# Fitting an antibody to a loop on RusA

An arginine sits in a loop just past the end of a helix on RusA, a prophage-encoded endonuclease that resolves Holliday junctions. It offers a binder a positive charge, a long side chain to lean on and a backbone to pair with. Let us follow a ranked series of antibody Fv variants built around it.

The target: MNQTIEFFITMRVPTVTHQEKKVSVVNGKPHFYEPPELADARNKFETYFAPHRPEKPFTGTVRLMTKWLFPVTGKHRSGEYKATKPDTDNMIKLLKDVMTKLEFWGDDAQVASEITEKFWSDRQGIYVKIEKV

The starting antibody: VH: QVQLVQSGAEVKKPGASVKVSCKAFGYTSTRYLIHWVRQAPGQGLEWVGWIYVKLGITRYAQKFQGRVTMTRDTSISTAYMELSRLRSDDTAVYYCARGQGGSDLGIVSWGQGTMVTVSS VL: DIQMTQSPSSVSASVGDRVTIACQASQYIFSNLNWYQQRPGKAPQLLIYKASNLQSGVPSRFSGSGSGTDFTLTINSLQPEDFATYYCQQSEEPAYTFGGGTKLEIK

Co-folded model of the target and the binder:
């Protein structure tokens, strides 16, 4: 009964600072649109995550753990917590939107436990673990 | 048990388009990817792209961007691949294929293939 | 795109022989590699996924090994039905590219 899925996505971690839509004026009316870098990140997450969707969406309460891995630079060592930019909050929000669309779960409100960590690493990408609580 | 049955062979002239169909049998859900893979005569396998059937999300190999369109009709459990502006080097057998349940990265179910011949 | 290089391009062997086919990726792919068998006139069939996992229904004489960039498919005690072309495929990132193939001919 304790359904768990766990995988690693090897990719360059997108560095999107805002999910704010841009606005322009078309025919005298405001028109909201998604910035190109945000749209690119969404497409990349959809492409990389679609093959990992569970056979059935998680039901009930879930825990989502993500570890965001950045290539080591300078004096840092693999496995060390990364305490510098970029901030991951916008990327996690985007990822959860994508995972909801891909039906990892029915509603991201089901994610009652969310653990997000950021590391320097020899590997670049995103570790993902989803478990039913 | 899932079976994939493809449309019949096609002969086309350069510059035309072709649309190959792939009907899925024995499947009760739309939550799967359909891969398209081609093979020119005497040559190796080449991944063209995939479509996630439920949502219509697609991913294409860069080589085919702008010339390939993958669609589906869930009411008849059928996926399509359309390739436009055909050239003689598009002559190949085109396969549709489906991955393993719970992961679509290993391809286990293959259609019989559709020969597309492009000649003047 | 990640380039996949197979070697040899062809091999001739006798029934009972051990055959080894190599596959090399142009960048690190961890263990995200599949092996397929394609008999003449047929669609490919999955043999090995994630470098070393034997697909259900595949004979135990087939095995896969490797990680990173260098991978190997081994066929122990070659059988007449193993006459086919073998392909590796990376599953690390989209444009899931195939190797060029290795044609196995039975003497």
């Amino acid at each position: 009964m304790n359904q768990t899925i766990e995988f690693f996505i090897t990719m360059r971690v997108p560095t999107v600072t805002h999910q704010e839509k841009k606005v322009s004026v078309v025919n005298g009316k405001p028109h909201f649109y998604e910035p190109p870098e945000l749209a690119d990140a969404r497409n990349k997450f959809e492409t990389y995550f679609a093959p990992h969707r569970p056979e059935k969406p998680f039901t009930g309460t879930v825990r989502l753990m993500t570890k965001w891995l950045f290539p080591v630079t300078g004096k840092h060592r693999s496995g060390e917590y990364k305490a510098t930019k970029p901030d991951t909050d916008n990327m996690i929000k985007l990822l959860k939107d994508v995972m909801t669309k891909l039906e990892f779960w029915g509603d991201d409100a089901q994610v009652a436990s969310e653990i997000t960590e950021k590391f320097w690493s020899d590997r670049q990408g995103i570790y993902v673990k989803i478990e039913k609580v | 048990q899932v079976q994939l049955v493809q449309s019949g062979a096609e002969v086309k002239k350069p510059g035309a388009s072709v649309k190959v169909s792939c009907k899925a049998f024995g499947y009760t859900s739309t939550r799967y990817l359909i891969h398209w893979v081609r093979q020119a005569p005497g040559q190796g396998l080449e991944w063209v792209g995939w479509i996630y059937v439920k949502l219509g999300i697609t991913r294409y190999a860069q080589k085919f961007q702008g010339r390939v369109t993958m669609t589906r009709d869930t009411s008849i459990s059928t996926a399509y691949m359309e390739l436009s502006r055909l050239r003689s080097d598009d002559t190949a057998v085109y396969y549709c294929a489906r991955g393993q349940g719970g992961s679509d990265l290993g391809i286990v179910s293959w259609g019989q293939g559709t020969m597309v011949t492009v000649s003047s | 795109d990640i380039q996949m290089t197979q070697s040899p391009s062809s091999v001739s062997a006798s029934v009972g022989d051990r055959v080894t086919i190599a596959c090399q990726a142009s960048q690190y792919i961890f263990s995200n590699l599949n092996w397929y068998q394609q008999r003449p006139g047929k669609a490919p069939q999955l043999l090995i996924y994630k470098a070393s996992n034997l697909q259900s229904g595949v004979p135990s004489r087939f095995s896969g090994s490797g990680s990173g960039t260098d991978f190997t498919l081994t066929i122990n005690s070659l059988q007449p039905e193993d006459f086919a072309t073998y392909y590796c495929q990376q599953s690390e990132e989209p444009a899931y590219t195939f190797g060029g193939g290795t044609k196995l001919e039975i003497k």

Everything said here about binding, structures and outcomes alike, was computed rather than measured. Numbering runs sequentially along each chain. Antibody residues are marked heavy or light, and all others belong to RusA.

Our arginine is R53. At the start, heavy Y52 rested against it, heavy D104 formed a salt bridge with it, and heavy R31 hydrogen-bonded along its loop. The light chain reached a nearby strand at F8. Each round mutated the parent, meaning the best design so far.

## Round 1: heavy L33Y and light E92L

Heavy L33 lay against target P51, and light E92 hydrogen-bonded to T10. With tyrosine and leucine in their places, the antibody was expected to be a far weaker binder. No reliable pose emerged, so we could neither inspect the new contacts nor divide the blame. The starting design remained the parent.

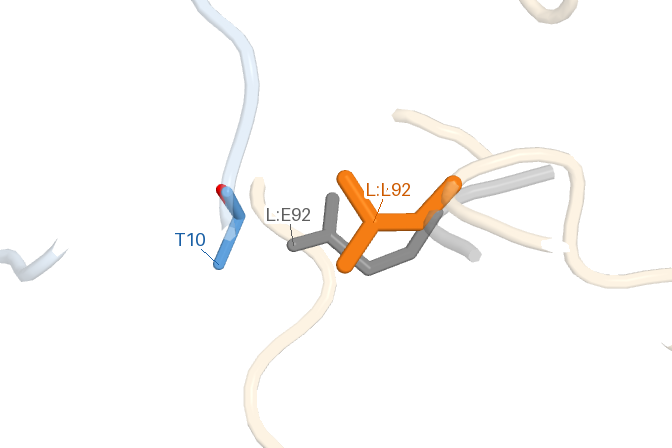
Light E92L is laid onto the parent's pose near target T10, with the old side chain gray, the new one orange and the target blue. The close-ups each come from a single predicted structure, whose polar contacts are dashed; the discussion ignores those that don't recur across predictions.

## Round 2: light P94G

Light P94, in CDR-L3, rested on the target's helix at Y48. Changing it to glycine was expected to enhance affinity, and this variant became the parent.

The glycine only grazed P51 and H52, but contacts changed elsewhere. Heavy L33 reached R53, heavy G102 paired backbone to backbone with that arginine, and light Q27 bonded to T10, while the heavy D104 salt bridge disappeared. A more flexible loop may have let this particular sequence settle differently.

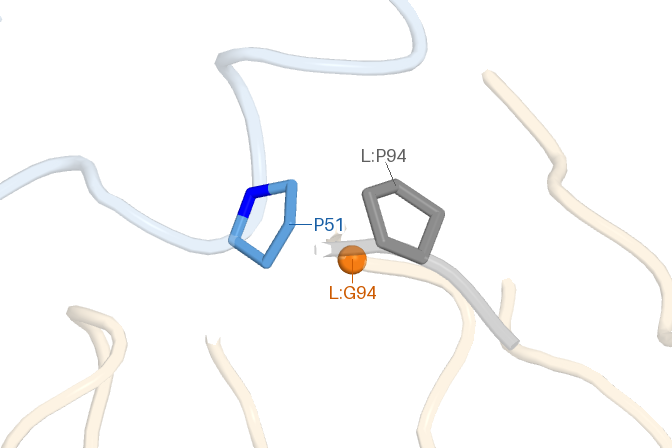
Light P94G is shown near target P51, with the old binder laid onto the new pose.

## Round 3: heavy Y32A and Y52S

Now consider two aromatic rings: heavy Y32 only brushed R53, whereas heavy Y52 pressed against R53 and L102. Trimming them to alanine and serine was expected to reduce affinity, so the parent stayed.

Both small residues scarcely reached R53. Heavy L33 lost its contact there, and heavy L55 left K101, although CDR-H3 gained contacts with H52 and E55. The missing ring at heavy 52 was the likelier cause, but the mutations were not tested separately.

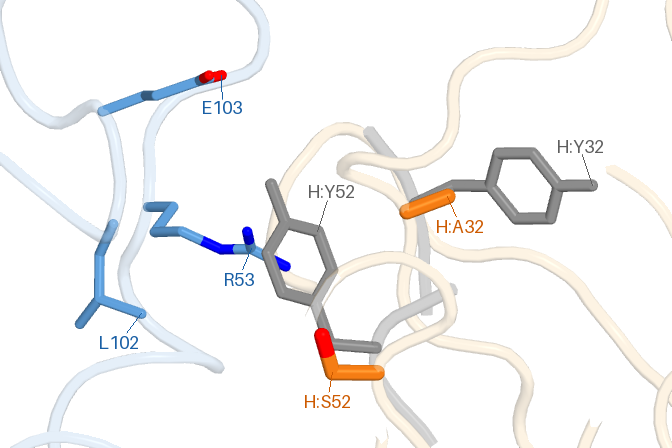
Heavy Y52S and Y32A are shown with target R53, L102 and E103.

## Round 4: light S91D

Light S91 made only glancing contact with H52. An aspartate here was expected to leave affinity about the same, and it was not kept. It stayed just as marginal to H52, which suggested that the added charge had found no useful partner.

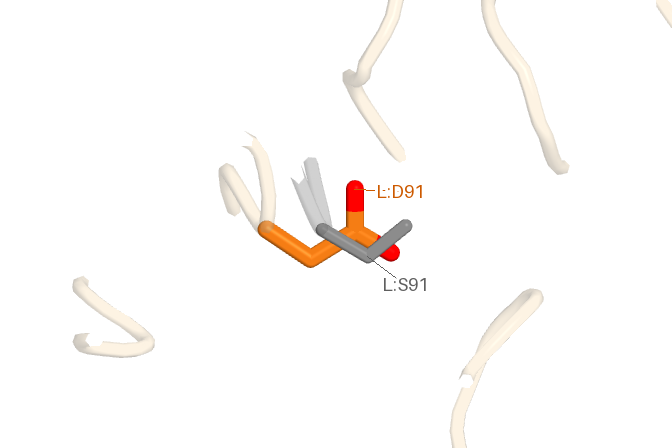
Light S91D is shown with no target residue close enough to draw.

## Round 5: light Q27S

Light Q27 hydrogen-bonded to T10. Shortening it to serine gave what was expected to be an equally strong binder, and the parent was retained. The serine had no steady target contact, while heavy S103 engaged P51 and heavy K54 leaned on E103. Either the lost bond mattered little or these gains offset it.

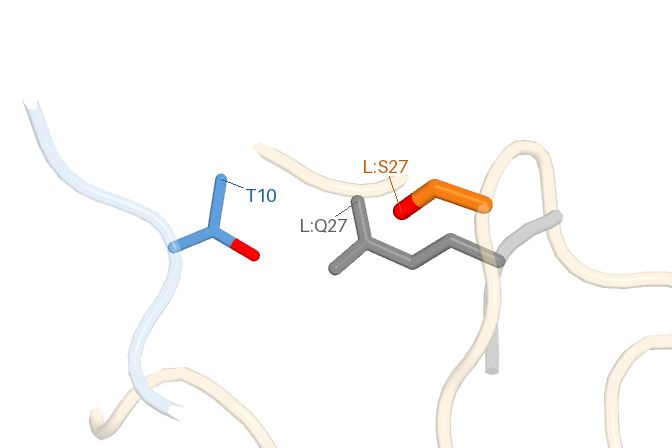
Light Q27S is shown beside target T10.

## Round 6: heavy S103R and light E92D

Heavy S103 skimmed P51 and H52. Light E92 lay across F7 and F8, bonded to the F8 backbone, and used its own backbone to bond to H52. Little change in affinity was expected from arginine and aspartate, and neither was carried forward.

The new arginine reached I5 and P54 and paired with the R53 backbone, a bond that heavy G102 lost. The shorter aspartate kept only the H52 bond. Gains and losses may have cancelled.

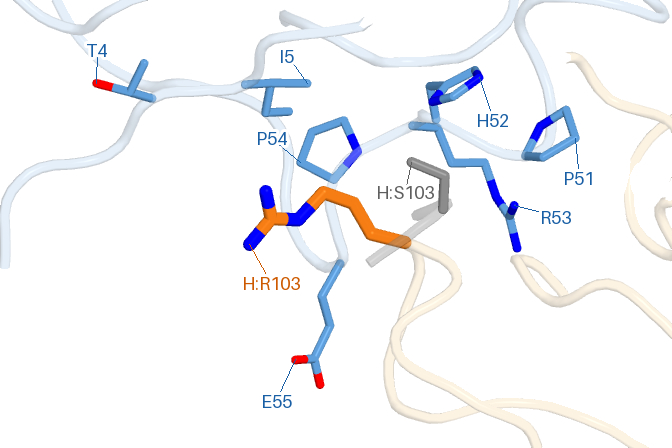
Heavy S103R is shown among target I5, P51, H52, R53 and P54, with the old binder laid onto the new pose.

## Round 7: heavy L33F

In the parent, heavy L33 nestled against P51 and R53. The phenylalanine variant was expected to be a weaker binder and was set aside.

Notice that the ring kept both contacts and even added A50. Heavy R31, however, lost hydrogen bonds to R53 and to the backbones of P54 and E103. The extra bulk probably disturbed the fit of CDR-H1, costing more than the added packing returned.

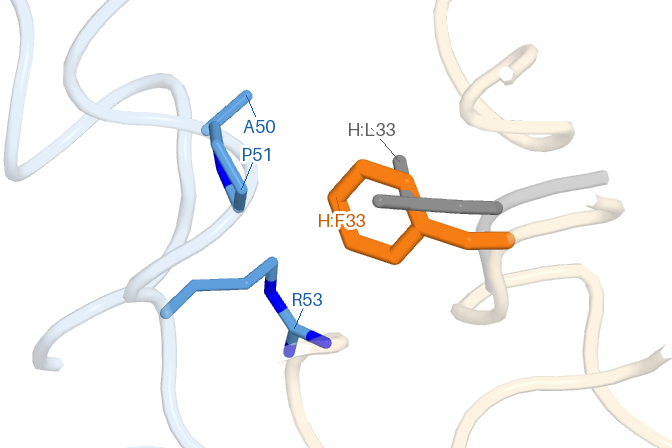
Heavy L33F is shown with target A50, P51 and R53.

## Round 8: heavy L33E and S103P

Heavy L33, against P51 and R53, became glutamate, and heavy S103, at the edge of P51 and H52, became proline. Together they were expected to reduce affinity sharply, leaving the parent in place.

There was no trustworthy pose to explain why. Burying a charge is generally costly, and proline restricts a loop and removes a backbone hydrogen-bond donor, so either could have contributed.

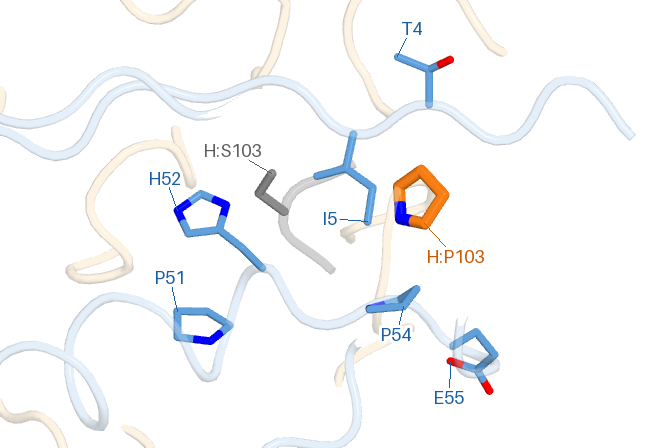
Heavy S103P is laid onto the parent's pose near target I5, P51, H52 and P54.

## Round 9: heavy G102S and light E93H

Heavy G102 paired with the backbones of P51 and R53, while light E93 touched and hydrogen-bonded to T10. With serine and histidine, the antibody was expected to bind about as well as the parent, which was kept.

The serine lost those backbone bonds, though heavy G101 picked up a bond to R53. The histidine lay against F8 and T10 and bonded to both, perhaps making up the difference.

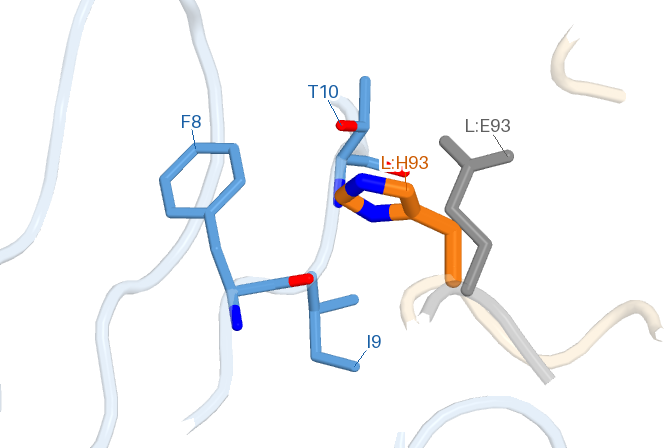
Light E93H is shown with target F8, I9 and T10.

## Round 10: light E92W and E93Y

These neighboring glutamates contacted F7, F8 and H52 from light 92, and T10 from light 93. Making both aromatic was expected to yield a weaker binder, and the pair was dropped.

Tryptophan preserved the old contacts, but tyrosine touched T10 without a hydrogen bond. Light Q27 also lost its T10 bond, and light F30 came away from E6 and F7. The two large rings may have crowded the light chain's approach to the strand.

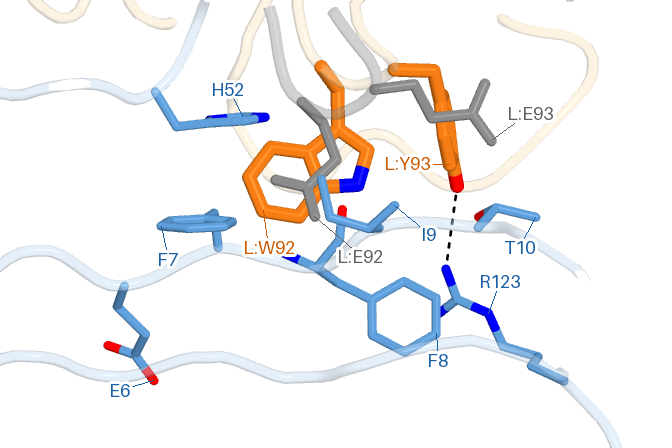
Light E92W and E93Y are shown near target E6, F7, F8, T10 and H52.

## Round 11: light E92Q and G94P

Light E92, still on F7, F8 and H52, became its neutral counterpart, glutamine. Light G94, hardly touching P51 and H52, returned to proline. The combination was expected to enhance affinity and became the parent.

The pose shifted. Glutamine kept the F8 backbone bond, and proline had no steady contact. Heavy R31 and Y52 engaged E46, with heavy R31 leaving both the like charge of R53 and its bonds to P54 and E55. Since glycine had earlier outranked proline, either the glutamine supplied the gain or the preference at light 94 depended on its neighbors.

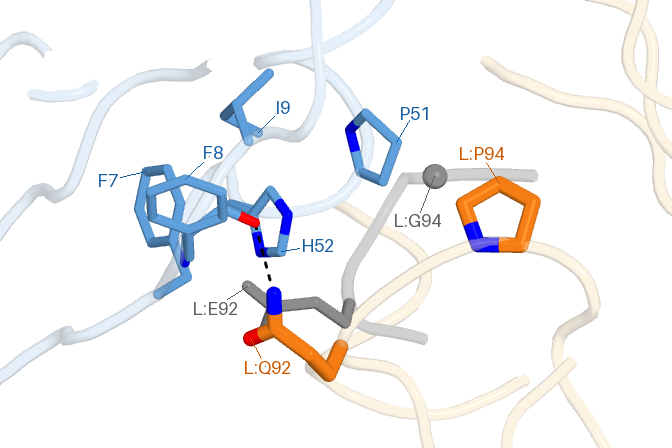
Light E92Q and G94P are shown with target F7, F8, I9, P51 and H52.

## Round 12: light E93D and Y96E

Light E93 now bonded to T10 and formed a salt bridge with R123, while light Y96 just brushed P51. With aspartate and glutamate, the variant was expected to be a stronger binder, and both mutations were carried forward.

Neither new side chain did much directly: light D93 grazed F8 and Y48, and light E96 grazed P51. But the pose moved again. Heavy R31 traded E46 for a salt bridge with E103, heavy Y52 returned to R53, and heavy W50 met A50. The benefit plausibly came from reseating the heavy chain, though we could not credit either mutation alone.

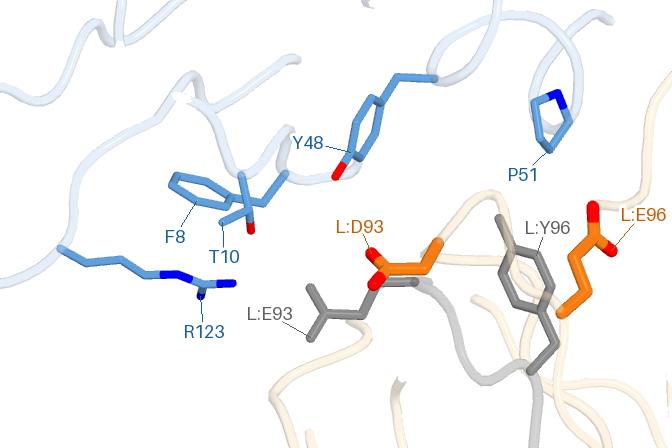
Light E93D and Y96E are shown with target F8, T10, Y48, P51 and R123.

## Round 13: heavy D104L and light P94S

Heavy D104 paired with the P51 backbone and both touched and hydrogen-bonded to H52. Light P94 sat on T47 and Y48. Substituting leucine and serine was expected to reduce affinity greatly, so the parent stood.

The leucine gave up the aspartate's contacts and lay against I5, while the serine touched Y48 and P51. Losing the polar anchor at the helix end seemed a likely cause, although loosening CDR-L3 could also have mattered.

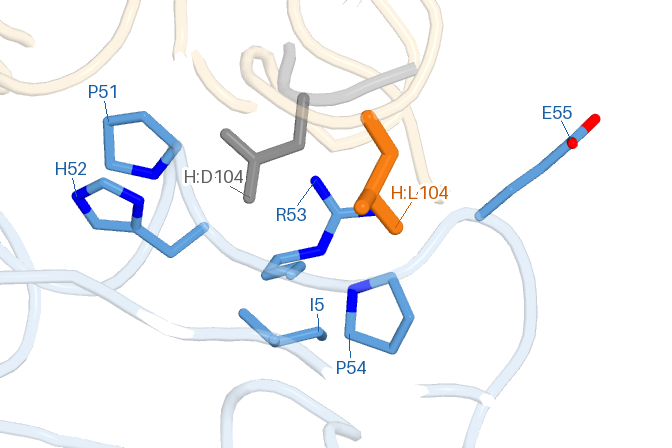
Heavy D104L is shown among target I5, P51, H52 and R53.

## Round 14: heavy R59T and light F30Q

Heavy R59 scarcely reached T47, whereas light F30 spread over E6, F7, F8 and Y127. Expected affinity was essentially unchanged with threonine and glutamine, and they were not adopted.

The threonine remained peripheral, and the glutamine kept only F8. New packing by heavy R31 on P57, and by heavy S103 and D104 on P51, may have compensated for the missing ring.

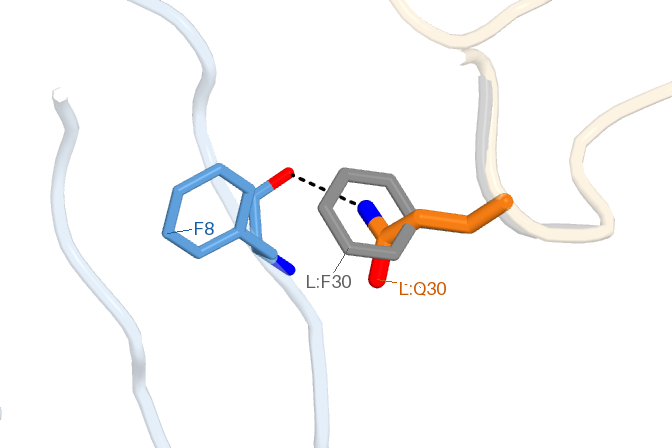
Light F30Q is shown beside target F8, with the old binder laid onto the new pose.

## The resulting design: light E92Q, E93D and Y96E

The best design overall came from round 12: VH: QVQLVQSGAEVKKPGASVKVSCKAFGYTSTRYLIHWVRQAPGQGLEWVGWIYVKLGITRYAQKFQGRVTMTRDTSISTAYMELSRLRSDDTAVYYCARGQGGSDLGIVSWGQGTMVTVSS VL: DIQMTQSPSSVSASVGDRVTIACQASQYIFSNLNWYQQRPGKAPQLLIYKASNLQSGVPSRFSGSGSGTDFTLTINSLQPEDFATYYCQQSQDPAETFGGGTKLEIK

It was expected to be a far stronger binder than the start, and its interface was predicted with confidence. Its heavy-chain sequence was unchanged.

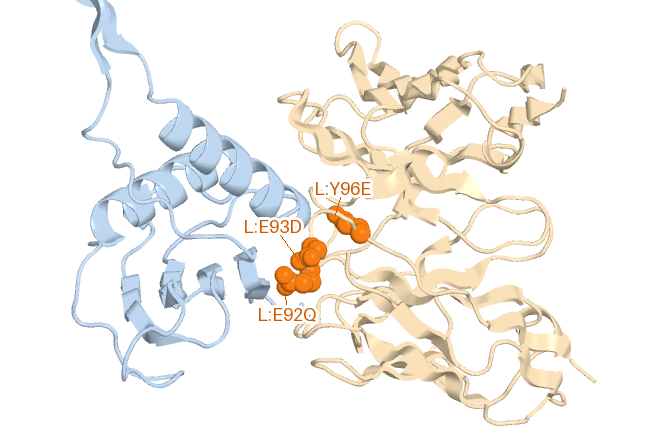
The whole final complex is shown with the target pale blue, the binder pale orange and the side chains that differ from the start as orange spheres.

## What RusA wanted from a binder

So what should we take away? Around R53, the predictions favored an aromatic ring at heavy 52 and positive side chains at heavy 31 and 54 facing E103. Along the helix, they favored a modest hydrophobic residue at heavy 33 beside the broad ring of heavy W50. Heavy 102 to 104 paired with the target backbone, and the aspartate at heavy 104 held H52.

In the light chain, the favored combination had a neutral glutamine at 92 bonding to the F8 backbone, proline at 94 on the helix, and acidic residues at 93 and 96 that made little contact. Light 27, 30 and 91 and heavy 59 tolerated the substitutions tried.

The predictions argued against extra bulk at heavy 33. With less certainty, because the mutations came in pairs, they also argued against a charge there, a small residue at heavy 52, a hydrophobic one at heavy 104, and large rings at both light 92 and 93.